The target is the acyl carrier protein of bacterial malonate decarboxylase. The site considered here combines a stretch of β-sheet, a neighbouring loop and one face of a helix, and the binder is a 124-residue nanobody.

Target sequence: METLRYVYEGKRKITKRAHIGVVASGDLEILVEPTEEKEAIVTIKTGSEGFKEVWEAVLERFFIKNEVTGIFTINDFGATPGVVGLRLAQVLEVSEYE

Starting nanobody sequence: QVQLVESGGGLVQAGGSLRLSCAASRYTLSRYNTAWFRRAPGKEREFVAAINRRGGSTYYADSVKGRFTISRDHAKNTVSLQMNSLRPEDTAVYYCAITFLLDDPTISDNYRYWGQGTRVTVSA

Predicted structure:
Amino acid sequence: METLRYVYEGKRKITKRAHIGVVASGDLEILVEPTEEKEAIVTIKTGSEGFKEVWEAVLERFFIKNEVTGIFTINDFGATPGVVGLRLAQVLEVSEYE
Amino acid sequence: QVQLVESGGGLVQAGGSLRLSCAASRYTLSRYNTAWFRRAPGKEREFVAAINRRGGSTYYADSVKGRFTISRDHAKNTVSLQMNSLRPEDTAVYYCAITFLLDDPTISDNYRYWGQGTRVTVSA
């Protein structure tokens, strides 16, 4: 079990707390909460040790593109980079709609 | 894409001073942990100094404490390394690095982007 924490500069505030994903092998869950800080703080709990560079690549791509702020909590159950990207996009969409 | 550019390297006599500067495009450096590392000929890259995001707590390798000072300039979006009382063993290529990871700022493996380096040569 590995815990990683990242910070990304941002300016796009979400409107509400959101929780998406699946607690299942090959997937992940994501919780996001609004913040007043001009940043996203991302905490990842993963059973897949040694993938720090992969996490950095996926997260950087998402947060550079979207510049979203918030407090993201990710519980990973062996998700592939593609699934991570999909769930991040979903959580952002949910967090910006009523 | 982050680009880090170091400057201020050169040749200096022992006991002298140099000021290195690191500038970044696309990112506000004060929001991230930023560090200087160096690599001497025939040696592995080693930690020199780091400055934490936000509060600006600083960290130094024992070999440079009291002689080197890391600082940031928010207006210019730069991080600098003031190097005083230079010694021949300070001769190295000095690299600026930035990380998005909120972990030990003294560990080179935690750094995502690296500058090309600036050479410092200290003659006896």

Every structure and binding effect described here is computed, not measured. Residues are numbered sequentially along each chain, without an antibody numbering scheme.

In the starting design, the nanobody's CDR3 pairs backbone to backbone with the target strand bearing Arg5 and Val7, and reaches the target helix at Lys52, Glu56 and Glu60. CDR1 gathers around target Glu9, while CDR2 faces target Glu37 and Glu39. Each mutant is built from and compared with the baseline, meaning the best design so far.

Carrying R54H and S108E, the nanobody is predicted to be a stronger binder than the starting design. In CDR2, Arg54 forms salt bridges with target Glu37 and Glu39, whereas histidine only grazes Glu39. Position 108 in CDR3 makes no lasting contact as either residue. Elsewhere, binder Leu101 gains packing against target Lys52, and binder Leu102 against target Ile41. This may offset the lost salt bridges, but neither substitution can be credited alone. Both enter the baseline.

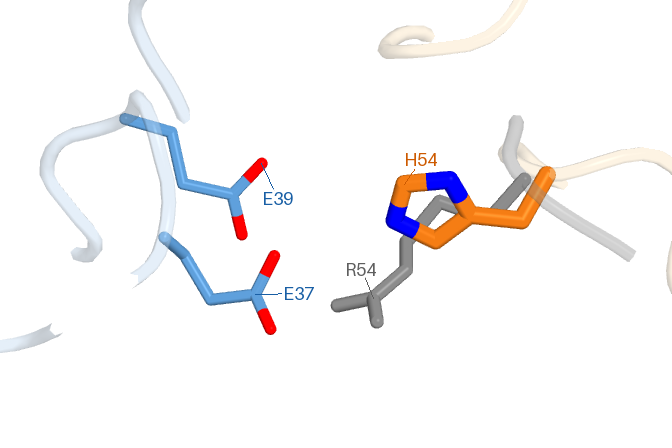
R54H beside target Glu37 and Glu39, with the old side chain gray, the new one orange and target residues blue. In every panel, a dashed line is a polar contact in that particular model; the text goes by what most predictions agree on, which may be fewer bonds.

There is reason to expect that Y32G with L102W makes binding much weaker. In the baseline, Tyr32 of CDR1 rests on target Val7 and Glu9 and hydrogen-bonds to the Glu9 backbone, while Leu102 of CDR3 lies against target Arg5, Tyr6, Val7 and Ile41. The mutant cannot be placed reliably on the target. Glycine removes the ring and tryptophan may crowd the strand, but their effects cannot be separated. Neither is kept.

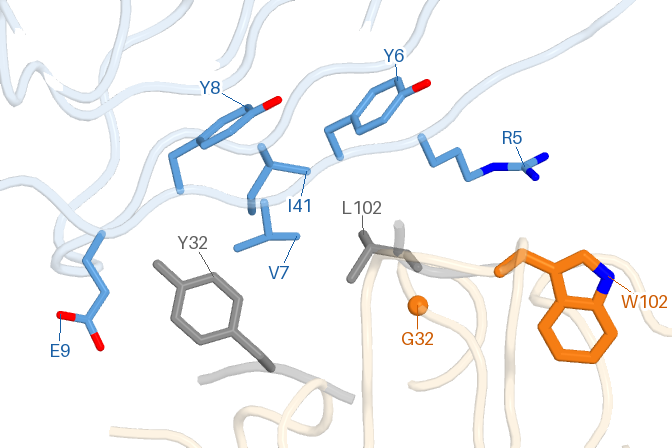
Y32G and L102W with target residues Arg5 through Glu9 and Ile41.

If the binder is given Y27S and R53K, it is expected to bind far worse. Tyr27 of CDR1 only brushes target Glu9 and Ile64, while Arg53 of CDR2 leans on target Val7 and forms a salt bridge with Glu39. No dependable bound structure emerges. Lysine preserves the charge, so the loss may reflect arginine's reach and shape, the missing tyrosine ring, or both. The baseline stands.

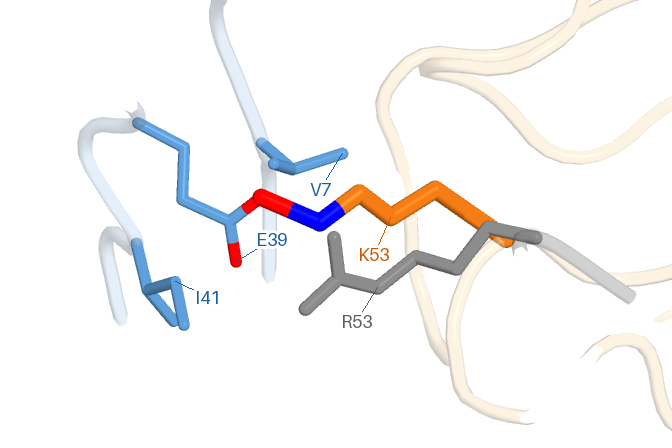
R53K with target Val7, Glu39 and Ile41.

For this binder, H54Y is predicted to be roughly neutral. Tyrosine turns histidine's glancing contact with target Glu39 into a hydrogen bond, and binder Arg31 gains a salt bridge with target Glu9. These additions bring no clear benefit, perhaps because polar groups must give up water to pair with each other. His54 stays.

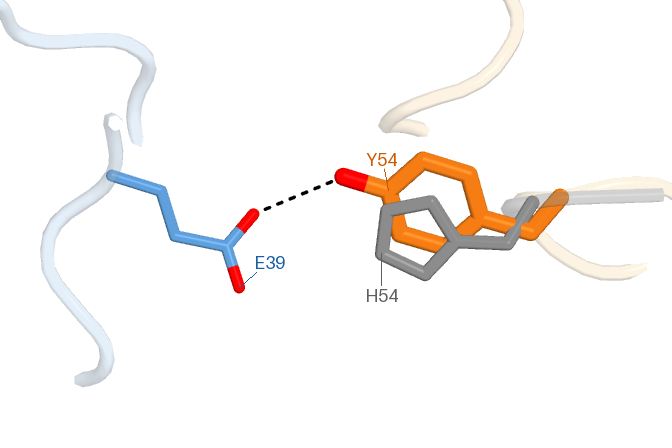
H54Y beside target Glu39.

Relative to the baseline, Y27A with R31S sharply lowers predicted affinity. Both substitutions shorten CDR1 side chains. Binder Arg31 lies against target Glu9 and Lys38 and pairs with Glu39, contacts that serine is probably too short to reproduce, while Tyr27 touches the target only lightly. The mutant has no trustworthy placement, so the loss cannot be assigned to either position, and the pair is dropped.

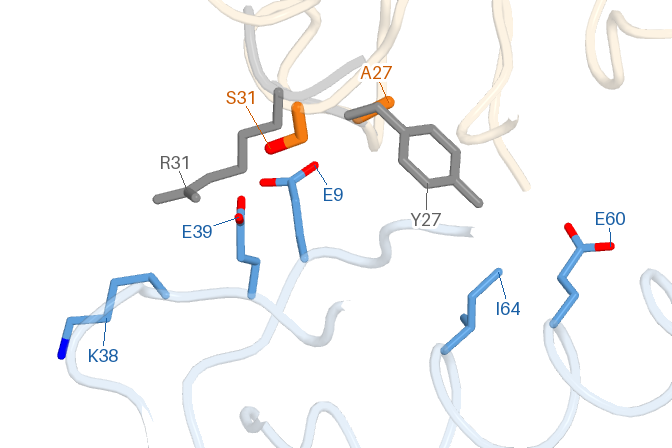
Y27A and R31S, overlaid on the baseline pose, with target Glu9, Lys38, Glu39, Glu60 and Ile64.

Carrying F100L and L102K, the nanobody is predicted to be a much weaker binder. In the baseline, these CDR3 positions make the backbone hydrogen bonds to target Val7 and Arg5, and the Phe100 ring sits against target Tyr8 and Glu60. How the mutant would dock is uncertain. A plausible reading is that leucine fills the ring's space poorly while lysine brings a positive charge close to target Arg5. Neither is carried forward.

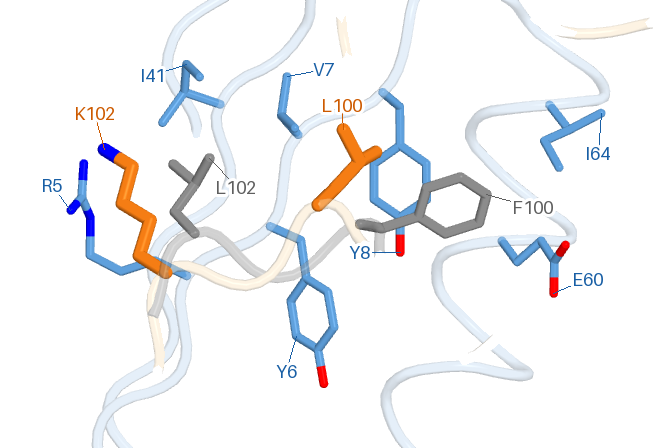
F100L and L102K, overlaid on the baseline pose, with target Arg5 through Tyr8, Ile41 and Glu60.

There is reason to expect that F100W alone makes binding much weaker. Tryptophan retains the backbone hydrogen bond with target Val7 and the packing against Tyr8, but loses the contact with Glu60. The larger ring may fit badly between strand and helix, which suggests that being aromatic is not enough here. Phe100 remains.

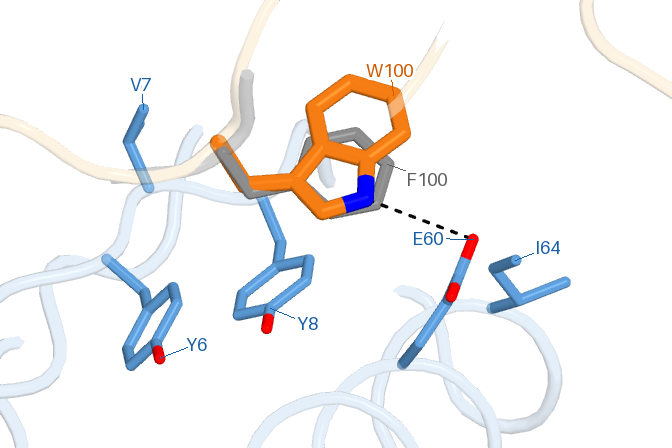
F100W with target Tyr6, Val7, Tyr8, Glu60 and Ile64.

Given F100A and L102V, the nanobody is expected to bind far worse. Both positions keep their backbone pairing, but Ala100 no longer reaches target Glu60, nor Val102 target Ile41. CDR1 contacts also change: Thr28 loses its hydrogen bonds to target Glu9, and Arg31 leaves target Lys38. New contacts, including hydrogen bonds from the Ala100 backbone to target Glu56 and from binder Tyr27 to target Glu60, do not compensate. Strand pairing apparently needs well-fitted side chains around it, and the baseline is unchanged.

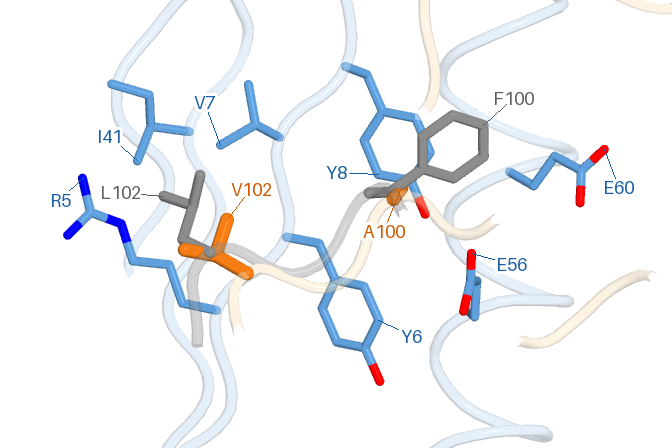
F100A and L102V with target Arg5 through Tyr8, Ile41, Glu56 and Glu60.

For this binder, Y32H is predicted to hinder binding. Histidine still rests on target Val7 and hydrogen-bonds to Glu9, but it loses tyrosine's packing against Glu9 and the bond to that residue's backbone. The smaller ring probably cannot span the same stretch of strand. Tyr32 is retained.

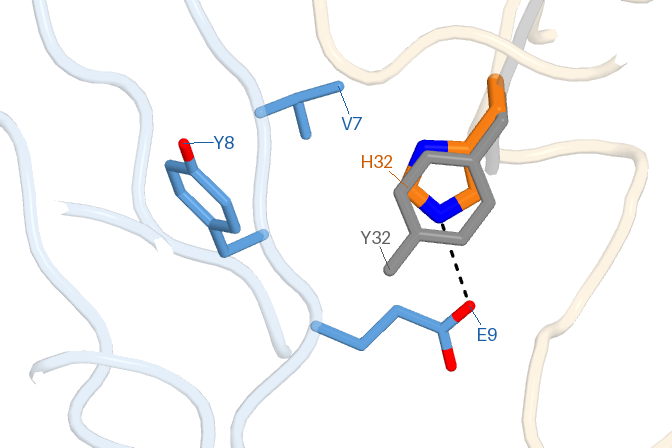
Y32H with target Val7, Tyr8 and Glu9.

Compared with the baseline, R31Y raises predicted affinity. Arginine lies against target Glu9 and Lys38 and forms a salt bridge with Glu39; tyrosine gives up the bridge and packs against all of these residues. A broad ring may cover the carbon portions of their side chains better than a flexible arginine does. Although binder Leu102 loses its contact with target Ile41, this mutant becomes the baseline.

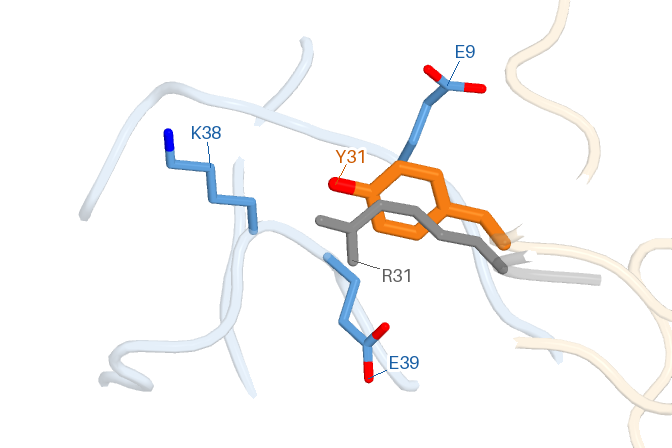
R31Y with target Glu9, Lys38 and Glu39.

Carrying Y27K and L101Q, the nanobody is predicted to be a far weaker binder. In the current baseline, binder Tyr27 hydrogen-bonds to target Glu60 and rests on Ile64, while Leu101 of CDR3 lies against target Tyr6 and Lys52. Both substitutions trade nonpolar surface for flexible polar side chains, but without a reliable bound structure the contacts cannot show which matters. The pair is set aside.

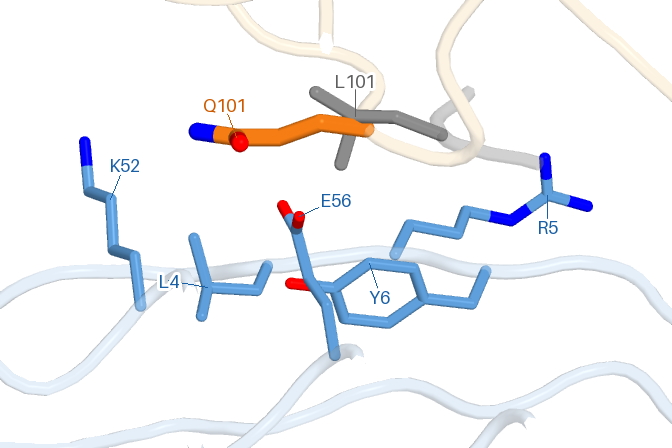
L101Q with target Leu4, Arg5, Tyr6, Lys52 and Glu56.

There is reason to expect that R112G makes binding much weaker. Arg112, near the end of CDR3, forms a salt bridge with Glu60 on the target helix, and the glycine mutant finds no convincing placement. Removing a positive charge from this acidic face is a likely cause, though glycine may also loosen the loop. Arg112 stays.

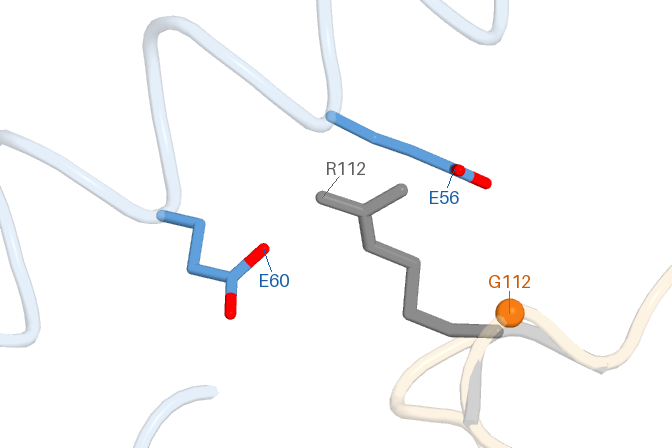
R112G, overlaid on the baseline pose, with target Glu56 and Glu60.

If the binder is given L101Q alone, it is expected to bind about as well as before. Glutamine keeps the packing against target Tyr6 and exchanges the Lys52 contact for a hydrogen bond to Glu56. Binder Leu102 regains target Ile41, and binder Asp103 pairs with target Arg5. This tolerance implicates Y27K, alone or in combination, in the loss predicted for Y27K with L101Q. The baseline keeps Leu101.

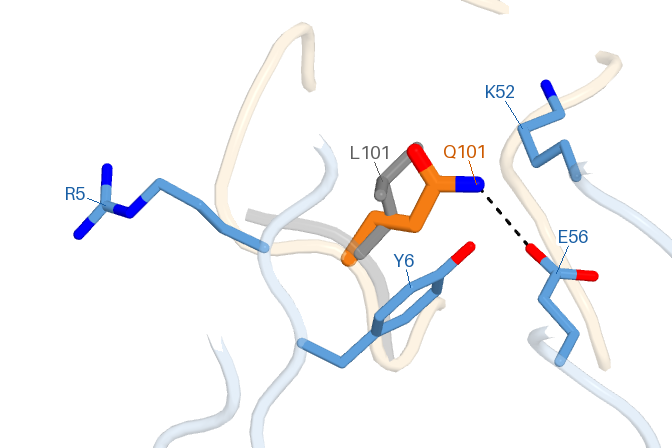
L101Q with target Arg5, Tyr6, Lys52 and Glu56.

For this binder, F100R is predicted to hinder binding severely. Arginine maintains the backbone pairing with target Val7, adds a hydrogen bond to that backbone and still touches Tyr8, but it does not engage Glu60 despite their opposite charges. In CDR1, Thr28 loses its bonds to target Glu9, and Tyr32 its packing against target Val7. New contacts from binder Leu101 to target Leu4 and binder Arg112 to target Glu56 do not make up the difference. Shape seems to matter more than charge here, and Phe100 is kept.

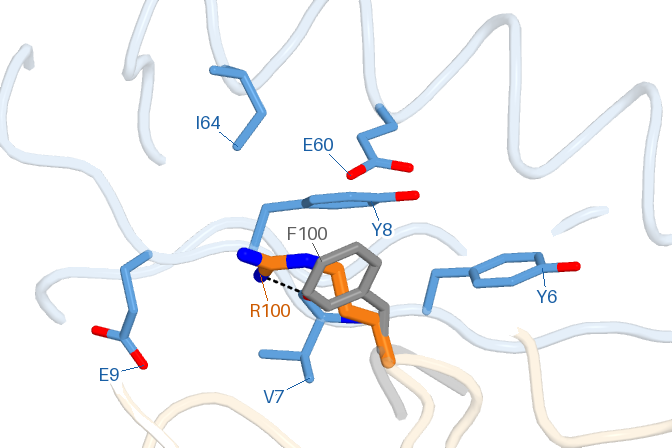
F100R with target Tyr6 through Glu9, Glu60 and Ile64.

Against the baseline, Y32A with D109K greatly lowers predicted affinity. Alanine loses all of tyrosine's packing and hydrogen bonding at target Val7 and Glu9, while CDR3 position 109 only skims target Lys52 with either charge. Binder Tyr27 picks up contacts with target Glu9, and binder His54 with target Glu39, without restoring the balance. The missing ring is the likelier cause, consistent with Y32H, although the charge reversal may contribute. Neither is adopted.

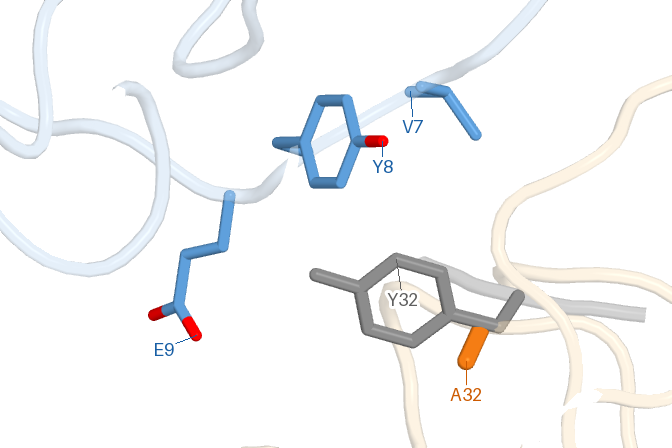
Y32A with target Val7, Tyr8 and Glu9.

Carrying R53L, the nanobody is predicted to be a weaker binder. Leucine preserves the packing against target Val7 but cannot form the salt bridge with Glu39. Binder His54 gains a hydrogen bond to that glutamate and binder Leu102 reaches target Ile41, yet the charge pair appears to be worth more. Arg53 remains.

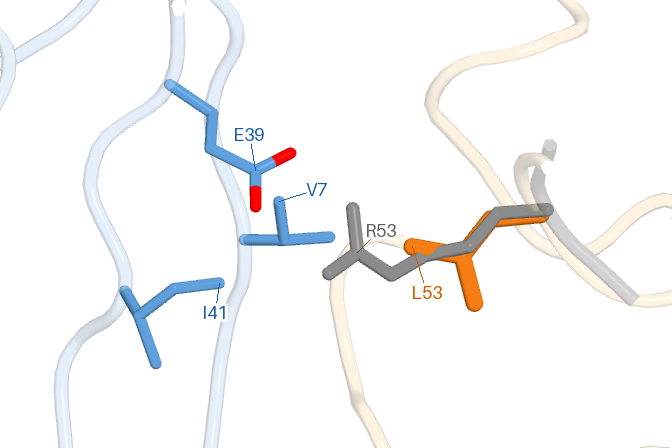
R53L with target Val7, Glu39 and Ile41.

There is reason to expect that H54R with P105L makes binding stronger. Arginine replaces histidine's faint contact with salt bridges to target Glu37 and Glu39. Position 105 in CDR3 has no persistent contact before or after, but nearby Leu102 gains packing against target Ile41, and Asp103 a salt bridge with target Arg5. The restored charge pairs may help, as may a loop freed from proline, but the effects are not separated. Both substitutions are kept.

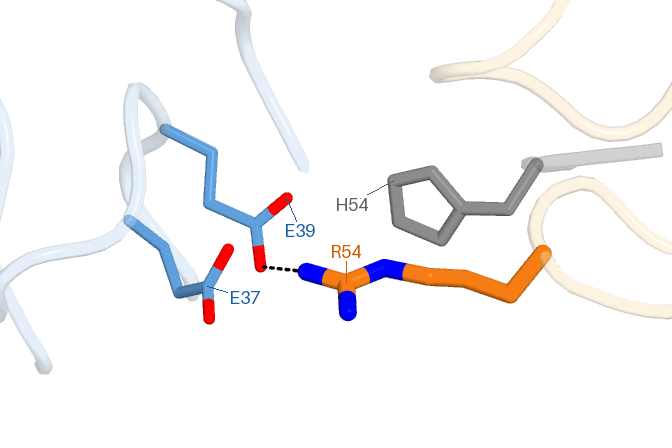
H54R beside target Glu37 and Glu39.

This last mutant is the best of the series, with a confidently modelled interface and far better predicted binding than the start. Since position 54 is arginine again, it differs from the starting design by R31Y, P105L and S108E.

Final nanobody sequence: QVQLVESGGGLVQAGGSLRLSCAASRYTLSYYNTAWFRRAPGKEREFVAAINRRGGSTYYADSVKGRFTISRDHAKNTVSLQMNSLRPEDTAVYYCAITFLLDDLTIEDNYRYWGQGTRVTVSA

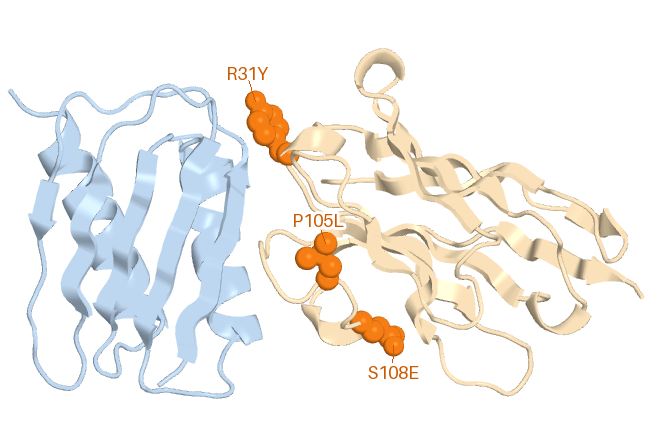
The final complex, with the target pale blue, the binder pale orange and side chains that differ from the start as orange spheres.

For this target, the predictions favor a CDR3 that pairs with the strand at Arg5 and Val7 and supports that pairing with closely fitted nonpolar side chains. Binder position 100 prefers phenylalanine, which spans target Tyr8 and Glu60. Leucine suits position 102, though its replacements appear only in double mutants, and position 101 accepts leucine or glutamine. In CDR1, tyrosines are favored at 31 and 32, joining Thr28 around target Glu9. Binder Tyr27 also seems worth keeping, on the less direct evidence of paired substitutions.

Around this core, the predictions favor binder arginines at 53 and 112, facing target Glu39 and Glu60 respectively. Binder position 54 is more permissive, and the individual contributions of Leu105 and Glu108 are unresolved. The changes to avoid are tryptophan or arginine at 100, smaller side chains at 100 and 102 together, shrinking Tyr32, and removing the charge at 53 or 112. Extra polar contacts elsewhere are not predicted to repay those losses.